Nanobody variants against a basic helical site on a CCR4-Not component

A surface crowded with lysine and arginine invites an acidic binder, but this site also held carboxylates and a little nonpolar surface. The chemical problem was to complement that mixture while paying for the water stripped from each charge. The site lay on helices of a bilaterian CCR4-Not complex component, a Not N-terminal domain-containing protein, and the binder was a nanobody. All structures and binding outcomes here came from computation, and none was measured.

Target sequence: MAASRKLQGEIDRCLKKVTEGVETFEDIWKKVHNATNSNQKEKYEADLKKEIKKLQRLRDQIKSWIASGEIKDKSTLLDNRKLIETVSDNNSLFITLAF

Starting nanobody: AVQLQASGGGFVQPGGSLRLSCAASGFISDLEEMGWFRQAPGKEREFVSYIDLSDDDTYYEDSVKGRFTISRDNSKNTVYLQMNSLRAEDTATYYCAASEDPLAGADAEKYDYWGQGTQVTVSS

Predicted complex (target, then binder):
Amino acid sequence: MAASRKLQGEIDRCLKKVTEGVETFEDIWKKVHNATNSNQKEKYEADLKKEIKKLQRLRDQIKSWIASGEIKDKSTLLDNRKLIETVSDNNSLFITLAF
Amino acid sequence: AVQLQASGGGFVQPGGSLRLSCAASGFISDLEEMGWFRQAPGKEREFVSYIDLSDDDTYYEDSVKGRFTISRDNSKNTVYLQMNSLRAEDTATYYCAASEDPLAGADAEKYDYWGQGTQVTVSS
Repeated sequence: MAASRKLQGEIDRCLKKVTEGVETFEDIWKKVHNATNSNQKEKYEADLKKEIKKLQRLRDQIKSWIASGEIKDKSTLLDNRKLIETVSDNNSLFITLAF
Repeated sequence: AVQLQASGGGFVQPGGSLRLSCAASGFISDLEEMGWFRQAPGKEREFVSYIDLSDDDTYYEDSVKGRFTISRDNSKNTVYLQMNSLRAEDTATYYCAASEDPLAGADAEKYDYWGQGTQVTVSS
């Protein structure tokens, strides 16, 4: 059975948040590298940690949908999961938290 | 941590209205969603409504659509539930809840913080 209209709406909401979250992460990443003092840098690093934590929650939901079998066309879900995993792996600050 | 204080419950006749408030305090900057759940004696807790704090989109359980409205006042870190056309079946303890999960939605298990609750009694 194809995914319900309600389930598709939940997926669309999640994928929108992934797109916006990655953009926010990249913006904060630039601020960390451009920070002019340690207090400013520490603030941006904290913001970055919060953002990656939110992205990891979105990835967990995507993994659940992929595993459930309710979704027949999983290509978009897989692309977004990989995007989050790439962002998480490239951020050395959060690699330690993932282990 | 986050503290939630629910208020505004009371005793009303069928067809009446009440407005519940949930004030959030503490370390609230990471909250992503807030919502209302309810539990009648001897029954499972059930979802009522939630609001997405990132875009103010609102969501409702089917039996309350058109009668209940969730909203917030960003300046006061307060979420409201306007309850109109109340029925005996709406009698319950109402709990506000908050989550740092951007997809908590109607899933009570994803809500990290809970208020003590406020009693709503609808009696003919």

Residues are numbered sequentially along each chain, not by an antibody scheme. Every mutation was made in the binder and judged against the baseline, meaning the best design up to that point.

Variant 1. E100G removed a CDR3 carboxylate that had only grazed target R57. Computed binding went up, and the variant became the baseline. G100 made no lasting contact, but binder D101 gained a salt bridge to target R57, binder L103 settled against the same arginine, and binder D57 paired with target K16. Glycine may have freed the loop to place its neighbours better.

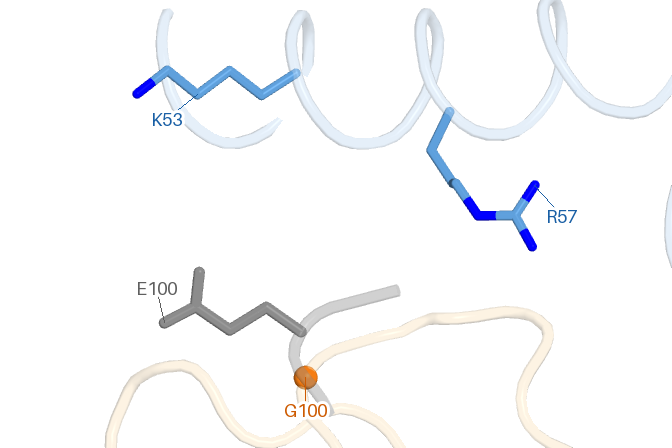
E100G near target K53 and R57, with the old side chain in gray, the new residue in orange and target residues in blue. Dashes in these pictures mark polar contacts in a single prediction; a bond that most other predictions lack is treated as absent in the text.

Variant 2. Y50N, Y59F and P102V changed residues surrounding target R13. Both tyrosines had rested against it, with Y50 adding a hydrogen bond, while P102 had bonded to it through the backbone and lain against target K54 and R57. Predicted binding was greatly reduced. No reliable pose emerged, so loss of the enclosure around R13 was only a plausible cause.

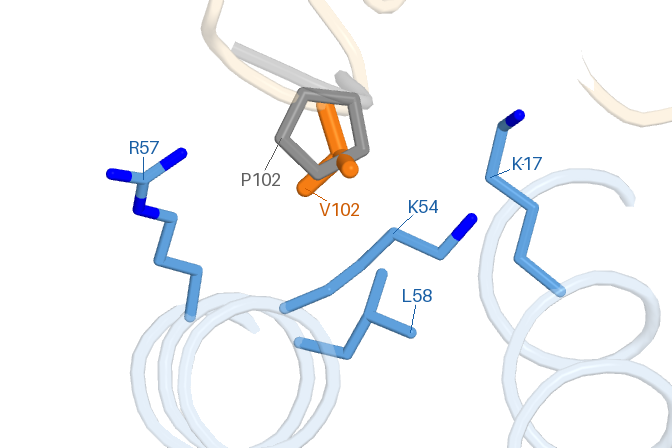
P102V with target K17, K54, R57 and L58.

Variant 3. S54D, G100E and D101N redistributed negative charge. S54 had brushed target K17 and K54, G100 had lacked a steady partner, and D101 had formed a salt bridge with target R57. Predicted affinity decreased. The restored E100 paired with target K53, but N101 merely leaned on R57, and D54 sat near the like charge of target E20. The lost arginine salt bridge probably contributed.

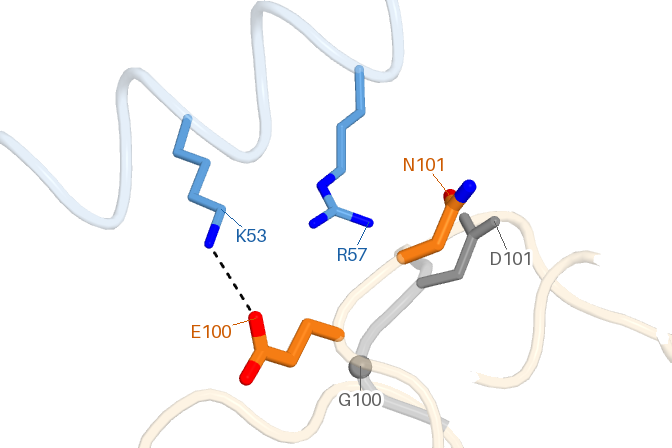
D101N and G100E with target K53 and R57.

Variant 4. S29T, P102A and L103V altered CDR1 and trimmed CDR3. The S29 backbone had bonded to target K50, P102 had met target R13, K54 and R57, and L103 had nestled among target C14, K17, R57, L58 and Q61. The set was predicted to be strongly deleterious. The binder could not be placed with confidence, perhaps because the smaller CDR3 side chains left the nonpolar patch underfilled.

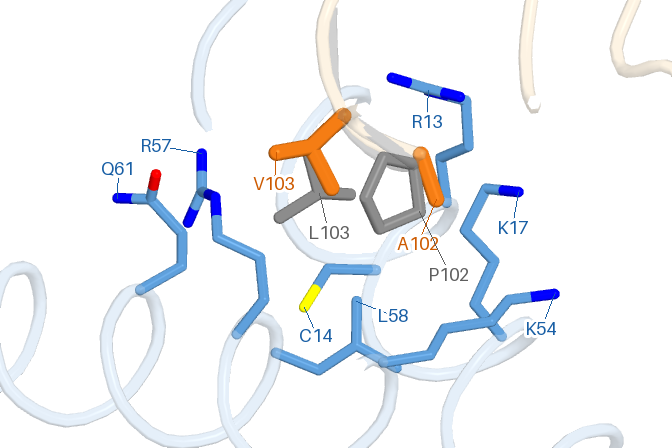
L103V and P102A, overlaid on the baseline pose, with target residues including C14, R57, L58 and Q61.

Variant 5. S29D, S54D and D101N acted on a backbone bond to target K50, light contact with target K17 and K54, and the salt bridge to target R57, respectively. Computed binding went down. D29 kept the backbone bond and D54 paired with target K54, but N101 scarcely reached R57, and binder D30 lost its bridge to K50. As in variant 3, neutralizing D101 was a likely cost, though it was never tested alone.

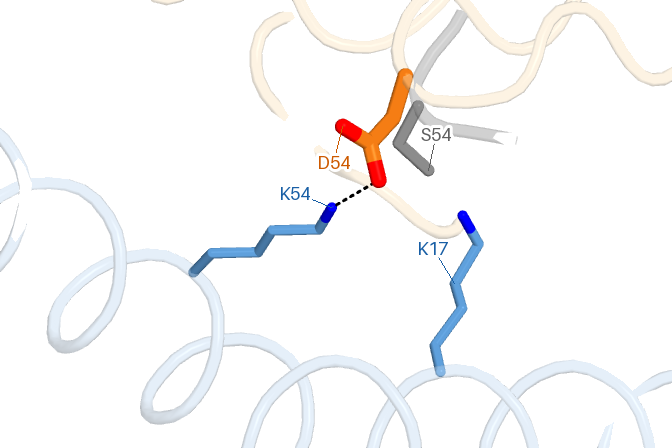
S54D with target K17 and K54.

Variant 6. S29Y, S54D and D55R came next. S29 had held target K50 through its backbone, S54 had skimmed target K17 and K54, and D55 had paired with target K16 while lying near target E20. Predicted binding was improved, and all three mutations entered the baseline. Y29 kept the backbone bond, laid its ring along K50 and hydrogen-bonded to target D47. D54 bridged to target K54, and R55 rested on E20. Added packing and a positive charge beside E20 plausibly outweighed the new proximity of binder D52 and D57 to that glutamate.

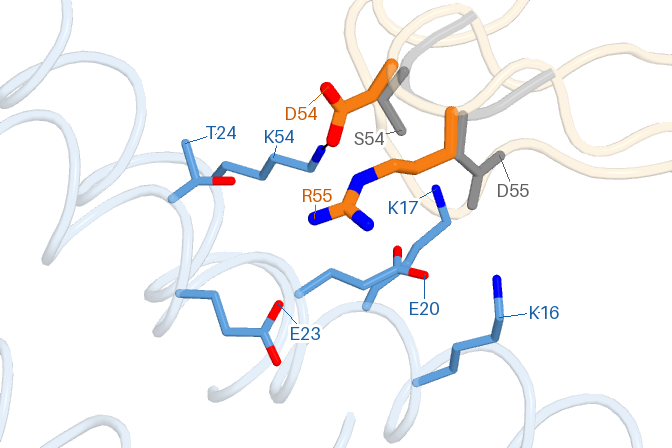
D55R and S54D with target K16, K17, E20, E23, T24 and K54.

Variant 7. E32Y, E33M and Y50F removed two carboxylates and the Y50 hydroxyl. E32 had paired with target K54, E33 with target R13 and K17, and Y50 had hydrogen-bonded to R13. Predicted affinity decreased sharply, leaving no trustworthy pose. Either the combined loss of polar contacts or the bulk at position 32 could have been responsible.

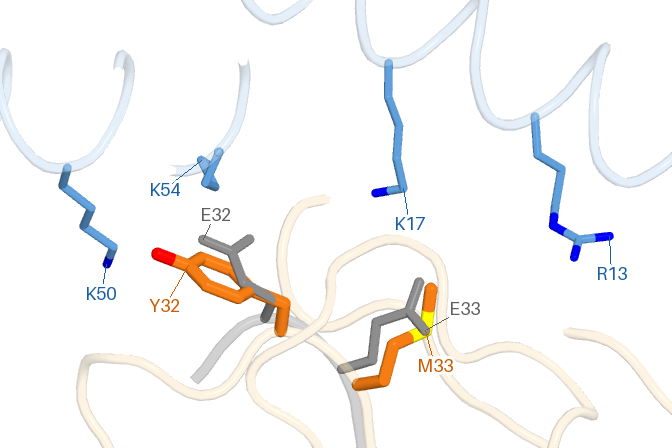
E32Y and E33M with target R13, K17, K50 and K54.

Variant 8. Y29F, D30E and L103M were chemically conservative. Y29 had engaged target D47 and K50, D30 had hardly reached K50, and L103 had contacted target C14, L58 and Q61. Predicted binding was essentially unchanged, and the baseline was kept. F29 lost the D47 bond but still lay along K50, E30 paired with target K53, and M103 spread across target E10, R13, C14, K17 and L58. Flexible methionine appeared able to stand in for leucine, although gains and losses may have cancelled.

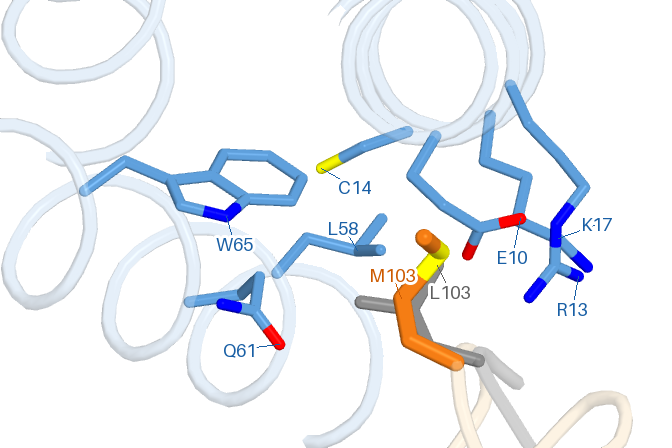
L103M with target residues including R13, C14, K17 and L58.

Variant 9. Y29S, E33I and R55D combined two reversions with a branched hydrophobic residue. Y29 had contacted target D47 and K50, E33 had bridged target R13 and K17, and R55 had lain on target E20. Computed binding went down steeply. S29 and I33 made only faint contact, and D55 paired with K17 but returned negative charge to the vicinity of E20. Binder Y59 also slipped off R13. Lost packing and repulsion probably both played a part.

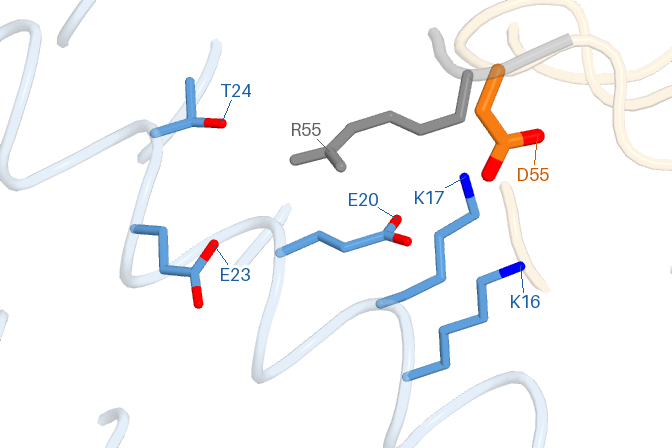
R55D with target K16, K17, E20, E23 and T24.

Variant 10. Y29T, P102L and L103I reshaped the side chains that had lain against target K50, against target K54, R57 and L58, and against target C14, L58 and Q61, respectively. The combination was predicted to be deleterious. T29 found no steady partner, L102 stayed on R57 and L58, and I103 left L58 while reaching target R13 and W65. Binder E33 lost its bridge to R13. The rearranged CDR3 contacts apparently failed to repay the losses in CDR1.

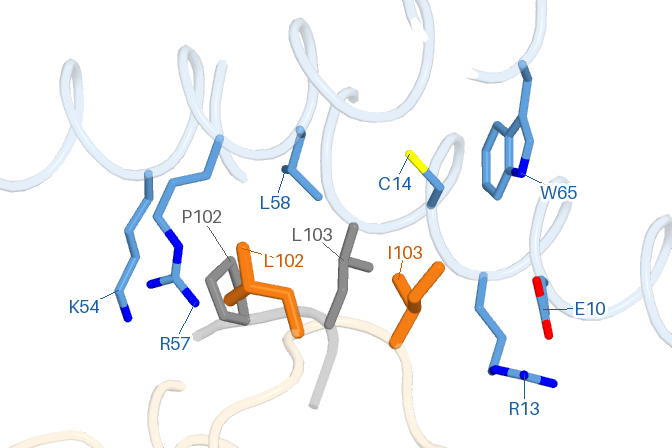
L103I and P102L with target residues including R13, C14, R57, L58 and W65.

Variant 11. E33I, R55D and D101N replaced the partners of target R13 and K17, of target E20, and of target R57. Predicted binding was reduced by a wide margin. I33 and N101 only grazed the arginines, D55 paired with K17 close to E20, and binder Y59 again left R13. The resemblance to variant 9, this time with Y29 intact, cast suspicion on the shared E33I and R55D without separating them.

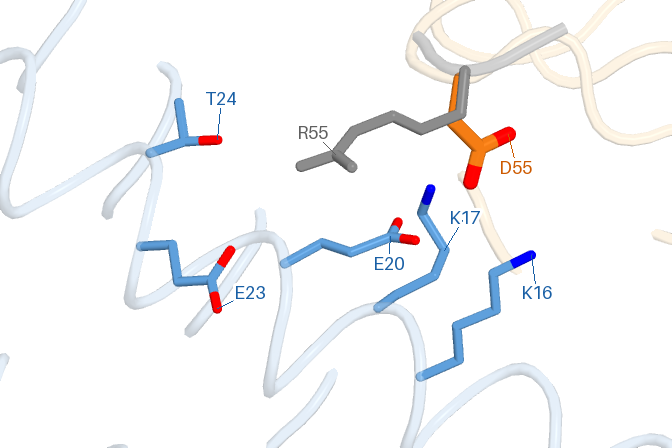
R55D beside target K16, K17, E20, E23 and T24.

Variant 12. I28T, E32Q and E33L all lay in CDR1. I28 had made no persistent contact, whereas E32 had formed a salt bridge with target K54, and E33 with target R13 and K17. Predicted affinity increased, and the three mutations were carried forward. T28 had no steady partner either, and Q32 and L33 touched the target only lightly. However, binder D52 gained a bridge to R13 and no longer crowded target E20, binder D54 gained one to K17, and the binder's P102 backbone bonded to R13. The CDR1 acids may have been dispensable because CDR2 could satisfy the same charges.

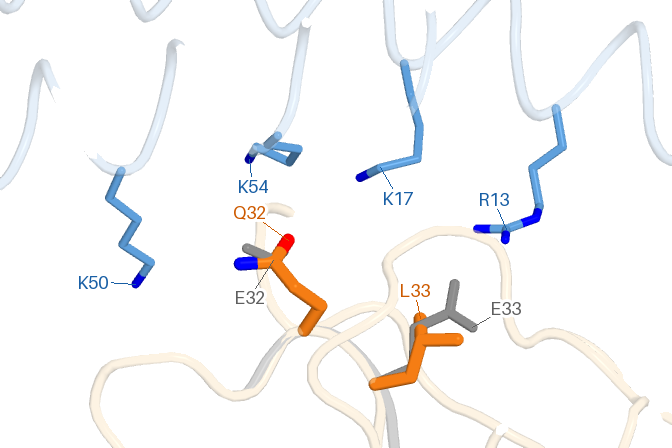
E32Q and E33L with target R13, K17, K50 and K54.

Variant 13. Q32W, L103W and A104D introduced two indoles and an acid. Q32 had brushed target K50 and K54, L103 had fitted against target C14, R57, L58 and Q61, and A104 had skimmed target R13. Computed binding went far down, with no dependable pose. Tryptophan may have been too large for either position, but there were no contacts to confirm this.

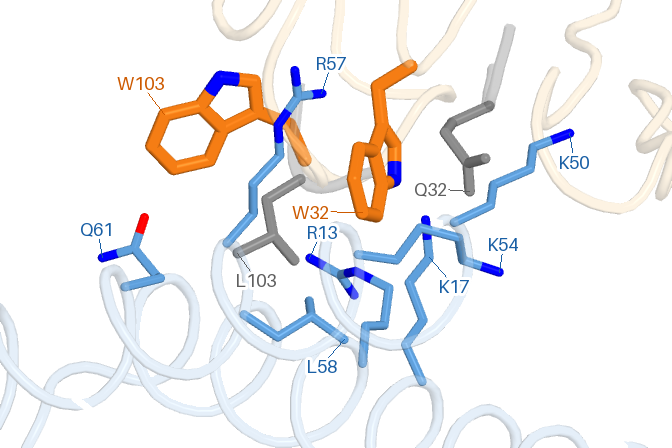
L103W and Q32W with target residues including K50, K54, R57, L58 and Q61.

Variant 14. Y29F, L103F and G105D changed the tyrosine bonded to target A46 and D47, the leucine seated by target C14 and L58, and a glycine at the edge of target R13. Predicted binding was much reduced. The binder adopted a different pose, with F103 against target L55, Q56, R59, I84 and E85, D105 paired with target R59, and F29 unengaged. Since variant 8 had tolerated Y29F, the CDR3 mutations seemed the likelier cause.

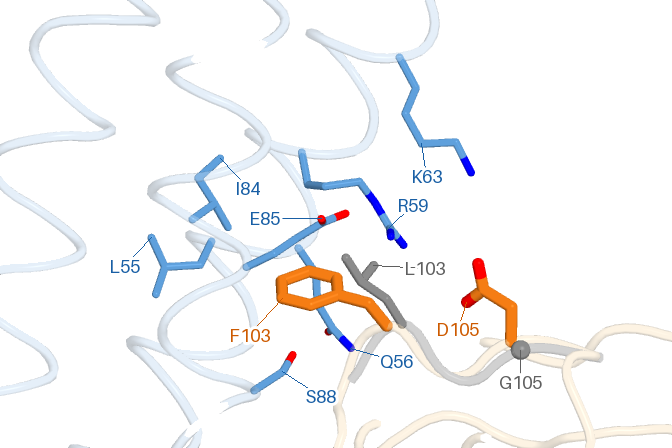
L103F and G105D, with the baseline overlaid on the variant's pose, near target L55, Q56, R59, I84 and E85.

Variant 15. R55P, Y59S and A104V spanned CDR2 and CDR3. In this baseline, R55 had lain on target E20 and bonded to its backbone, paired with target E23 and hydrogen-bonded to target T24. Y59 had rested on target R13, which A104 had just reached. The variant was predicted to be highly deleterious, and its placement was uncertain. Proline could supply none of arginine's polar bonds, and serine lacked a ring to cover R13, so either may have contributed.

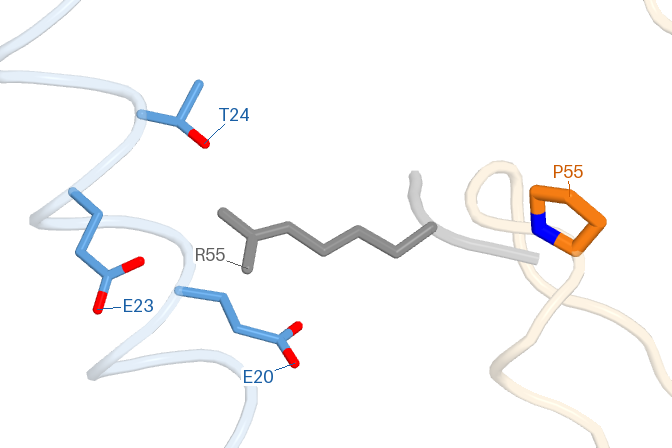
R55P, overlaid on the baseline pose, with target E20, E23 and T24.

Variant 16. L33I, Y59G and A104P all bordered target R13, which Y59 had pressed against and the other two had touched lightly. Predicted affinity decreased greatly, and no convincing pose was found. Removal of the ring was one possible reason. Isoleucine at position 33, which branches nearer the backbone than leucine, had also accompanied large predicted losses in variants 9 and 11.

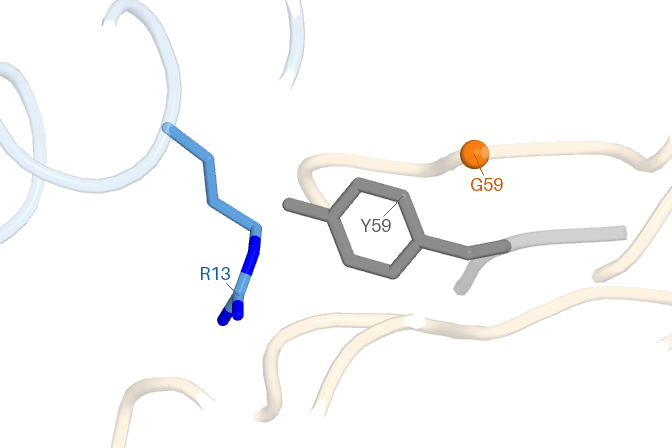
Y59G with target R13.

Variant 17. Y29W, Y59F and L103F placed new aromatic groups at existing contacts. Y29 had engaged target A46, D47 and K50, Y59 had covered target R13, and L103 had met target C14, R57, L58 and Q61. Computed binding went down heavily, without a pose reliable enough to explain why. L103F recurred from variant 14 and Y59F from variant 2, making both suspect alongside the larger ring at position 29.

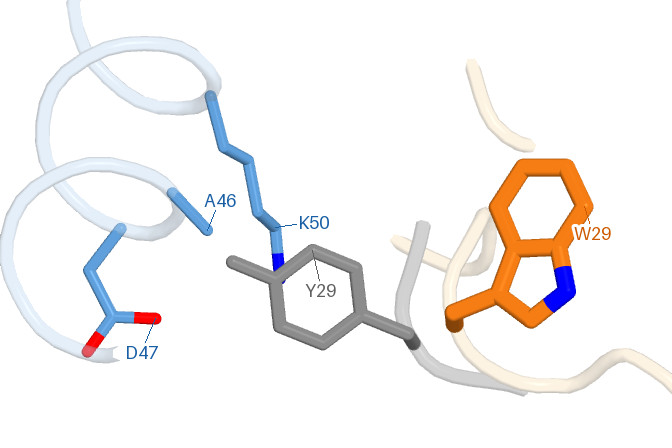
Y29W, overlaid on the baseline pose, with target A46, D47 and K50.

The best design overall was variant 12, whose predicted binding was greatly improved over the start and whose interface was modelled with confidence. It carried I28T, S29Y, E32Q, E33L, S54D, D55R and E100G.

Final nanobody: AVQLQASGGGFVQPGGSLRLSCAASGFTYDLQLMGWFRQAPGKEREFVSYIDLDRDDTYYEDSVKGRFTISRDNSKNTVYLQMNSLRAEDTATYYCAASGDPLAGADAEKYDYWGQGTQVTVSS

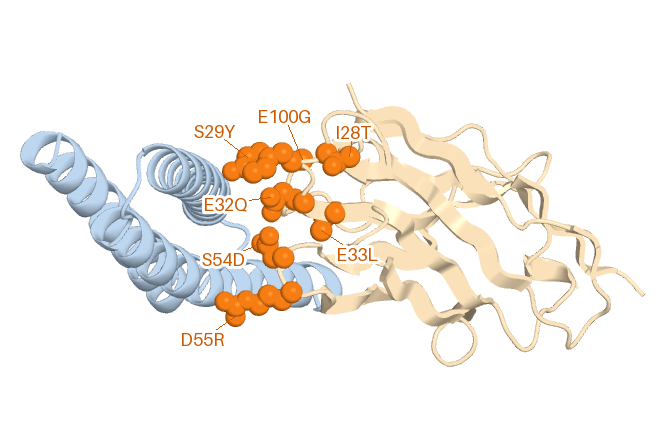
The final complex, with the target in pale blue, the binder in pale orange and side chains that differ from the start as orange spheres.

For this target, the predictions favored charge matched locally. Binder aspartates served the basic residues: D52 paired with target R13 and K17, D54 with target K17 and K54, D57 with target K16, and D101 with target R57. The target's acidic edge at E20 and E23 instead suited arginine at binder position 55. Binder tyrosines covered the long basic side chains, Y29 on target K50 and Y50 and Y59 on target R13. In CDR3, the predictions favored glycine at 100, the only mutation tested alone, followed by proline at 102 and leucine, or possibly methionine, at 103 against target C14 and L58.

The predictions disfavored variants that neutralized binder D101, restored an acid at 55, replaced the tyrosines at 50 or 59, or put an aromatic residue at 32, isoleucine at 33, or an aromatic or beta-branched residue at 103. Those mutations came in groups, so their individual costs remained inferences. Glutamine at 32 and leucine at 33 suggested that a binder did not need an acid at every position within reach of a target cation.